# Replacements in a minibinder against Tepsin

The target was AP-4 complex accessory subunit Tepsin.

Target sequence: GPLGSMAAAPPLRDRLSFLHRLPILLKGTSDDDVPCPGYLFEEIAKISHESPGSSQCLLEYLLSRLHSSSGHGKLKVLKILLYLCSHGSSFFLLILKRNSAFIQEAAAFAGPPDPLHGNSLYQKVRAAAQDLGSTLFSDTVLPLAPSQPLGTPPATGM

Starting binder: MKAKDFAKGKPFSDAKILLDFISSWPPFVEELENSDEDNSEDVEEFKEIFEDVRERYEKSKRKKKQ

Folding the sequences together gives this model.
Amino acid sequence: GPLGSMAAAPPLRDRLSFLHRLPILLKGTSDDDVPCPGYLFEEIAKISHESPGSSQCLLEYLLSRLHSSSGHGKLKVLKILLYLCSHGSSFFLLILKRNSAFIQEAAAFAGPPDPLHGNSLYQKVRAAAQDLGSTLFSDTVLPLAPSQPLGTPPATGM
Amino acid sequence: MKAKDFAKGKPFSDAKILLDFISSWPPFVEELENSDEDNSEDVEEFKEIFEDVRERYEKSKRKKKQ
Repeated sequence: GPLGSMAAAPPLRDRLSFLHRLPILLKGTSDDDVPCPGYLFEEIAKISHESPGSSQCLLEYLLSRLHSSSGHGKLKVLKILLYLCSHGSSFFLLILKRNSAFIQEAAAFAGPPDPLHGNSLYQKVRAAAQDLGSTLFSDTVLPLAPSQPLGTPPATGM
Repeated sequence: MKAKDFAKGKPFSDAKILLDFISSWPPFVEELENSDEDNSEDVEEFKEIFEDVRERYEKSKRKKKQ
């Protein structure tokens, strides 16, 4: 839903600040086959760090575009979300985890074969969703602990 | 940045995207107007943006119907 569906609605100042950033987002999430330029990933990550309210607005915007876009736009949004897993604010990551049902839907994205490309775009969207899910819900041990070596049974499933 | 510069010259699809995104905000803004806090500058900014985006969308919608 819109911004008002979050647990705490963003204040008006944060909403206005986010609107001034929308030209960046419109450019990076255009529903076409032109890839999002790398500098826009960085600019979008900066939005997530401005405030908790800006993070809420950003997530609502990205999920709305994910829903409304063709496979090209869906792929761009998923790549932006993947970038934000490592470069966005910790608050953005928290609310993304809380609003993650879309990942399963995107991982099942399908449609009739494109006469020119077959199922390639659908496969790319599904793969991007799988990458996002793996990255977002990784049970990596706390930041300074090394990964356990192969051959030692770890704690299961987490 | 001025509200009119924000929405100036944007394509029809951008105006609709912007309008859809902010269309649920007016009741929230009305509650702020009725509060004891001084939000007049932010409320004025929102009203300017909302009107500009709505006008651009409606103008673009009439052109697209041709």

Every structure and outcome described here was computed, and none was measured.

## D to E at position 42, E to Q at position 45

In the binder's second helix, D42 lay against target L12 and L16 and formed a salt bridge with R13. Binder E45 touched target L16 and hydrogen-bonded to H20. With both replaced, predicted binding was reduced.

Q45 preserved its predecessor's contacts, whereas E42 kept the leucines but lost the salt bridge. The longer acid may have been poorly placed for the arginine, though the loss of charge at position 45 could also have mattered.

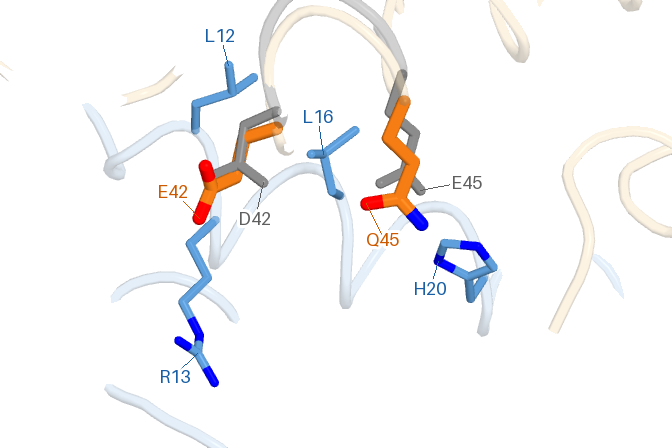
D to E at position 42 and E to Q at position 45, with old side chains gray, new ones orange, and target L12, R13, L16 and H20 blue. Only one of the repeated predictions is pictured each time, with dashes for its possible hydrogen bonds; the discussion ignores those that don't recur across predictions.

## W to F at position 25

W25, in the binder's first helix, rested against target R15 and L19. Phenylalanine made the modelled interaction much weaker, and the binder could not be placed reliably. Aromatic character alone seemed insufficient, perhaps because the site needed tryptophan's broader ring or its NH group.

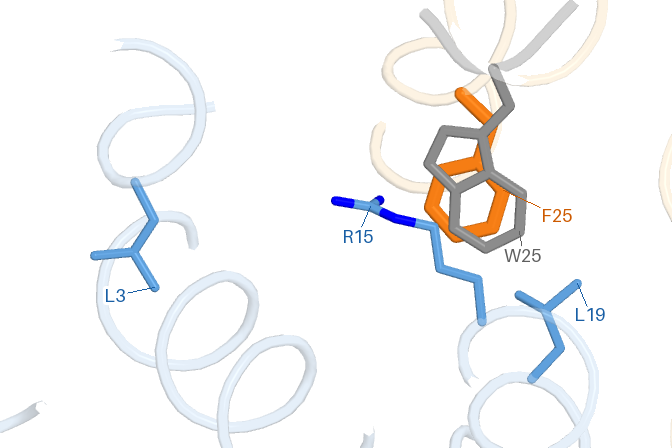
W to F at position 25, beside target L3, R15 and L19.

## E to D at position 45

This replacement shortened binder E45, which contacted target L16 and H20, by one carbon. The mutant came out far behind in the prediction, with no dependable binding geometry. Since the charge was retained, shorter reach or aspartate's poorer fit in helices was a plausible cause.

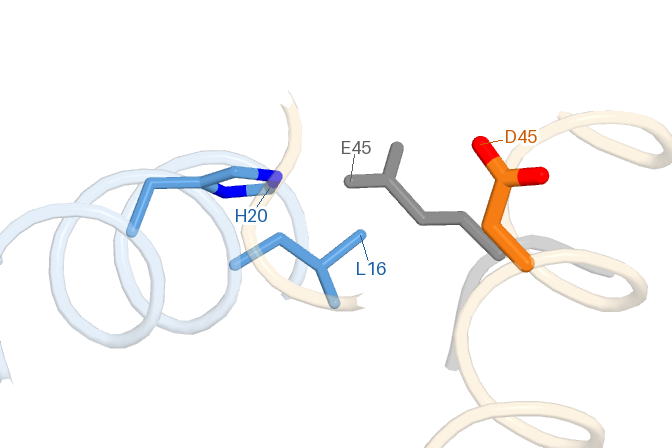
E to D at position 45, overlaid on the working design's pose, with target L16 and H20.

## D to W at position 42, F to I at position 46

Binder D42 paired with target R13 and touched L12 and L16. One turn along the helix, binder F46 also met target L16. Predicted binding was greatly reduced in the double mutant, and its placement was uncertain. Tryptophan could not form the salt bridge and isoleucine removed an aromatic surface, so either could have been responsible.

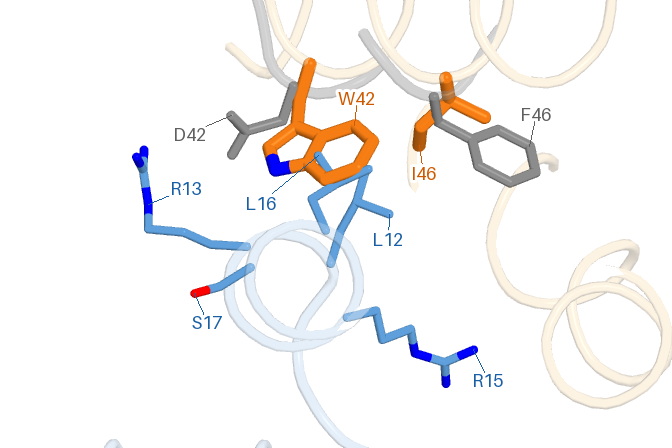
D to W at position 42 and F to I at position 46, overlaid on the working design's pose, with target L12, R13, R15, L16 and S17.

## W to Q at position 25, L to V at position 32

Along the binder's first helix, W25 covered target R15 and L19, while L32 reached target L12. Replacing both left the modelled interaction far weaker, without a credible docked arrangement. Both new side chains offered less nonpolar surface, which probably hurt packing, but their effects were not separated.

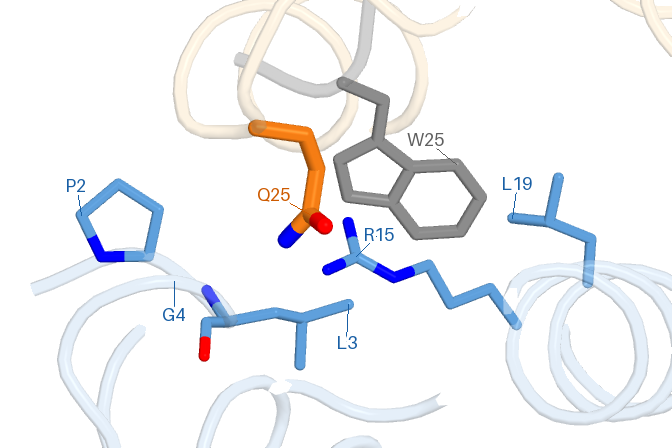
W to Q at position 25, overlaid on the working design's pose, with target P2, L3, G4, R15 and L19.

## F to K at position 6, E to P at position 45

Binder loop residue F6 leaned on target L19 and L22, and helical E45 met target L16 and H20. This mutant fell behind in the prediction.

K6 found no lasting contact, and P45 only grazed target H20. The binder shifted: its F28 and L32 reached target L16, and its E31 formed a salt bridge with target R15. Meanwhile, binder F21 and I49 lost target L19, and binder D42 lost target L12. A charge beside leucines and a proline within a helix were both likely liabilities.

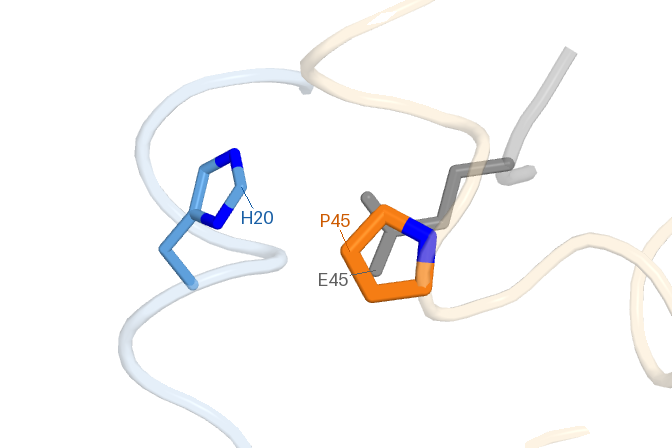
E to P at position 45, near target H20, with the old binder overlaid on the new pose.

## D to Q at position 14

D14, in the binder's first helix, only brushed target L26. With glutamine there, predicted binding was improved, and the mutant became the working design.

Q14 settled against target L26, as did binder K10. A longer, uncharged side chain probably suited the leucine better than a short acid, and glutamine is also generally more comfortable in a helix.

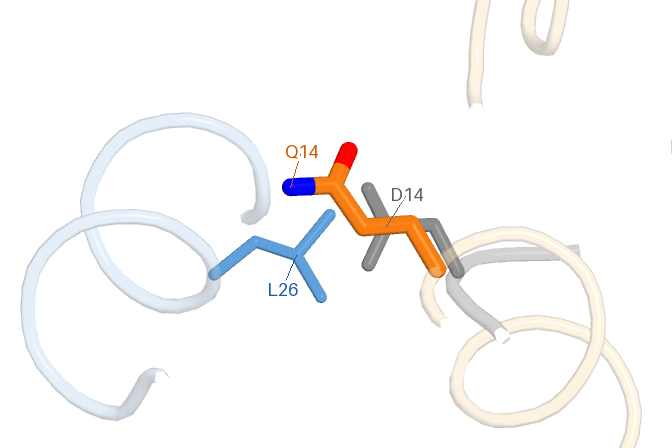
D to Q at position 14, beside target L26.

## Q to I at position 14

Isoleucine took the place of binder Q14, which lay against target L26. The modelled interaction became much weaker, and no trustworthy pose emerged. A hydrophobic residue was thus not enough, even facing a leucine. Branching close to the backbone may have fitted this helical site poorly.

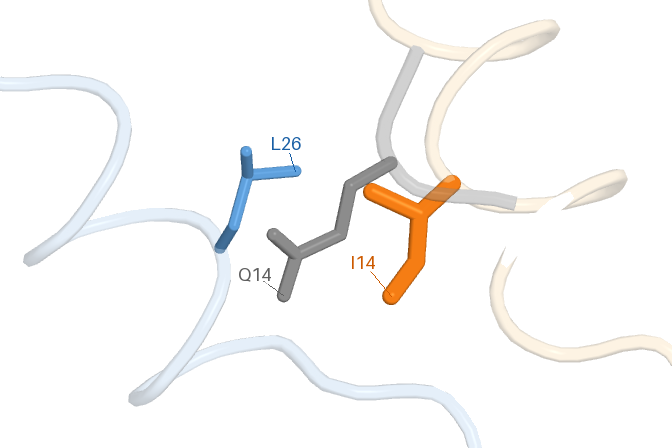
Q to I at position 14, beside target L26.

## P to V at position 26, D to S at position 52

Neither P26 in the binder's first helix nor D52 in its second had a consistent target contact. The double mutant came out ahead in the prediction, and both replacements were carried forward.

The new residues also stayed off the target. However, binder W25 gained contact with target C57 and a hydrogen bond to E60, while binder V29 lost target L12. Removing proline may have relaxed the helix and repositioned the adjacent tryptophan, although a contribution from S52 could not be excluded.

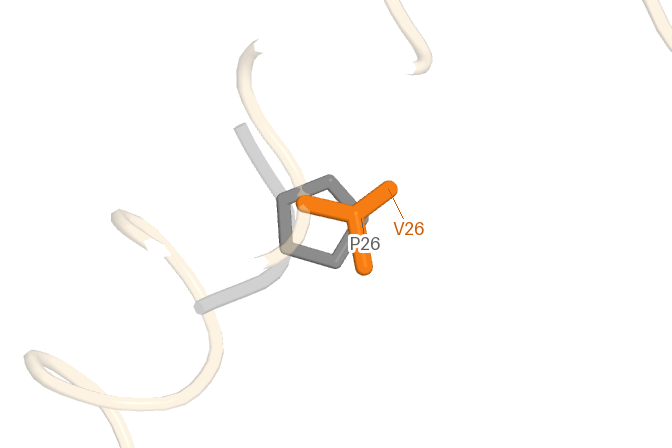
P to V at position 26, with no target residue near enough to draw.

## Q to D at position 14, E to G at position 37

Binder Q14 rested on target L26, whereas loop residue E37 had no regular partner on the target. Together, the replacements reduced predicted binding. D14 scarcely reached the leucine, and G37 made no stable contact. This agreed with the earlier preference for glutamine, though glycine's flexibility might have added a cost.

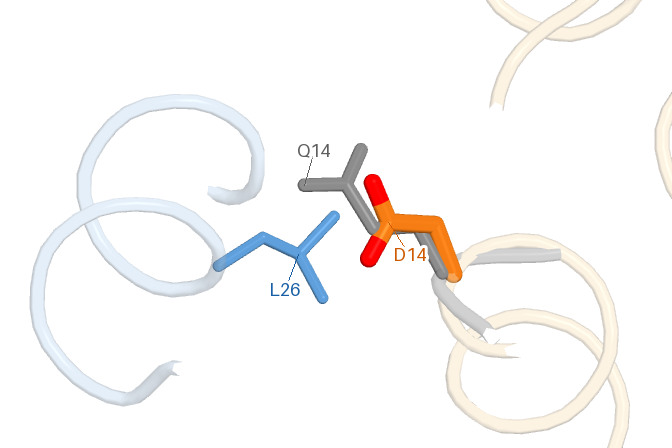
Q to D at position 14, beside target L26.

## K to Y at position 10, I to V at position 22

In the working design, loop residue K10 now only skimmed target L26, and first-helix I22 contacted target L19. Predicted binding was essentially unchanged by the pair, which was not kept. Y10 lay against target P23 and L26, and V22 retained target L19. Either both replacements mattered little or their effects cancelled.

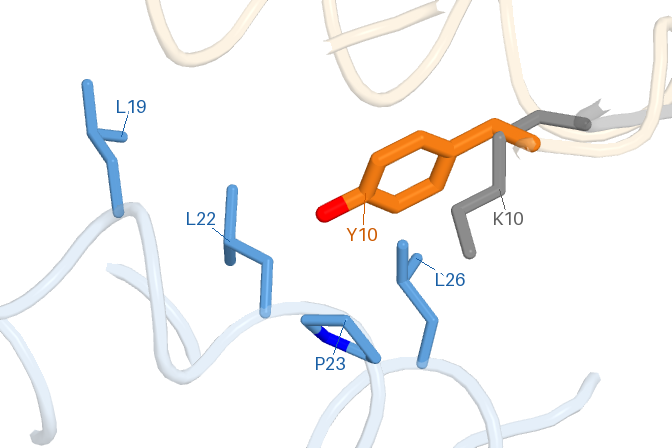
K to Y at position 10, with target L19, L22, P23 and L26.

## F to N at position 21

F21, in the binder's first helix, nestled among target F18, L19, E60 and Y61. Asparagine weakened the modelled interaction.

N21 made only glancing contact with target F18, L19, L22 and Y61, and binder W25 lost its hydrogen bond to target E60. The small polar residue apparently could not fill this largely hydrophobic site or hold the nearby tryptophan in position.

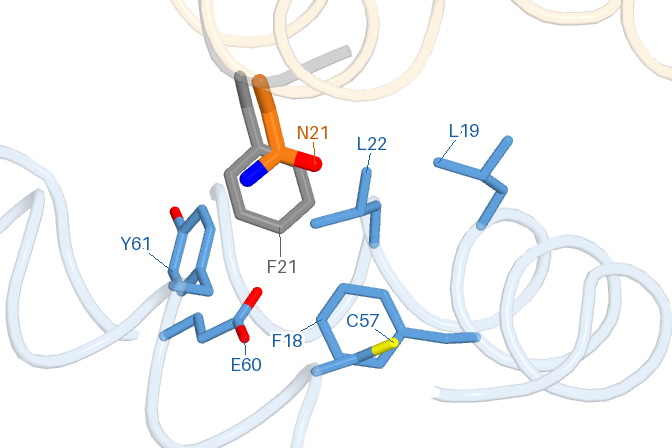
F to N at position 21, with target F18, L19, L22, C57, E60 and Y61.

## N to Q at position 39

Binder loop residue N39 had no persistent target contact. The glutamine mutant came out about level in the prediction and was not adopted. Its longer side chain just reached target L12, probably too lightly to matter.

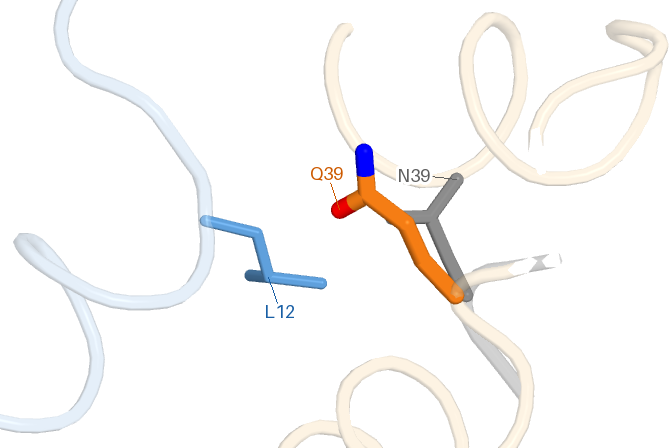
N to Q at position 39, near target L12.

## Q to R at position 14

Arginine put a positive charge where binder Q14 met target L26. Predicted binding was reduced. R14 still lay on the leucine, but the binder moved and its F6 lost target L19. Accommodating the larger, charged residue may have disturbed packing elsewhere.

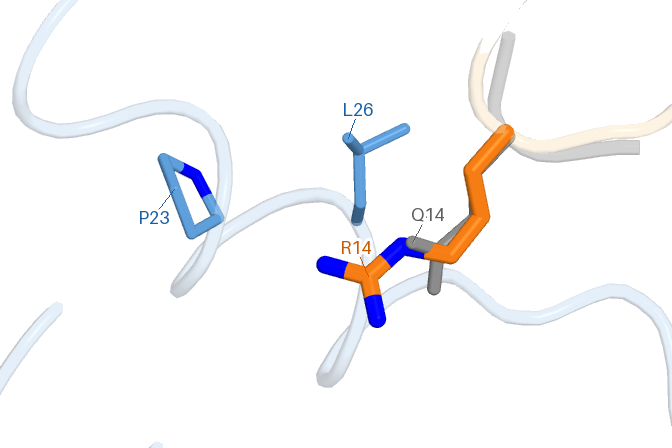
Q to R at position 14, with target P23 and L26.

## K to Y at position 10

Binder K10, in marginal contact with target L26, was this time replaced alone. The modelled interaction stayed about as strong, and the working design kept its lysine. Tyrosine again covered target P23 and L26, and the contacts did not explain why this brought no gain. The result suggested that the earlier valine at position 22 had also been roughly neutral.

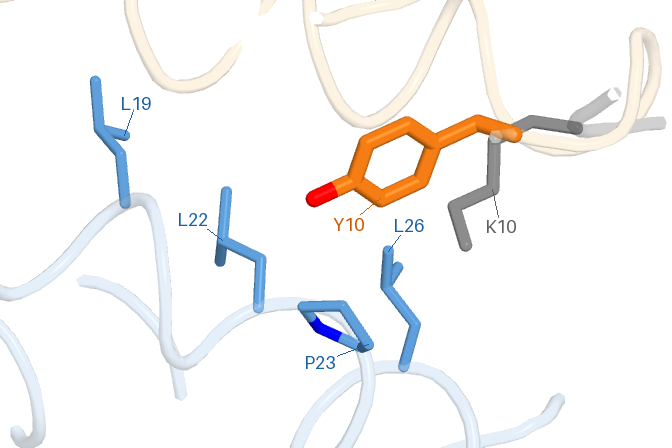
K to Y at position 10, with target L19, L22, P23 and L26.

## F to L at position 6, K to Q at position 10

Ahead of the binder's first helix, F6 sat against target L19 and K10 grazed target L26. The prediction put this mutant behind the working design. L6 touched both target L19 and P23, while Q10 remained marginal at target L26. Losing the aromatic ring was a possible cause, but neither replacement was tested alone.

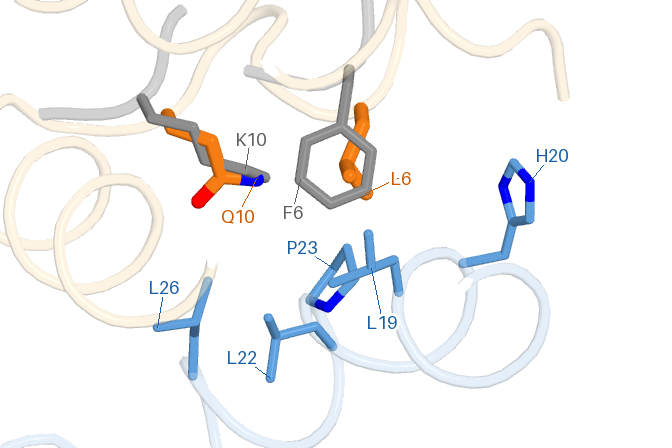
F to L at position 6 and K to Q at position 10, with target L19, H20, L22, P23 and L26.

## The final design and what the predictions favored

The best design combined D to Q at position 14, P to V at position 26 and D to S at position 52. It came out far ahead of the start in the prediction, with a confidently modelled interface.

Final binder: MKAKDFAKGKPFSQAKILLDFISSWVPFVEELENSDEDNSEDVEEFKEIFESVRERYEKSKRKKKQ

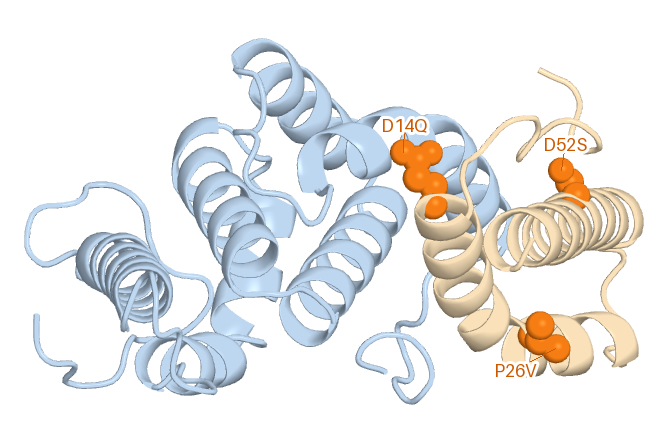
The final complex, with the target pale blue, the binder pale orange and side chains that differ from the start as orange spheres.

The predictions favored a hydrophobic binder face along target L12, L16, L19, L22 and L26. Binder F21 and W25 supplied large aromatic rings that smaller replacements did not match. Binder F6, I17, L18, I22, F28, L32 and I49 completed the face, and position 22 appeared to tolerate valine.

Among polar binder residues, neutral glutamine was preferred at position 14 over aspartate, isoleucine or arginine. Glutamate was preferred at position 45, and D42, paired with target R13, looked worth keeping, although it was never changed alone. Binder V26 and S52 helped as a pair without contacting the target.

The predictions argued against shrinking the aromatic residues, shortening E45 and, less certainly, placing proline in the interface helices. Extra contacts from loop positions 10 and 39 brought no predicted advantage.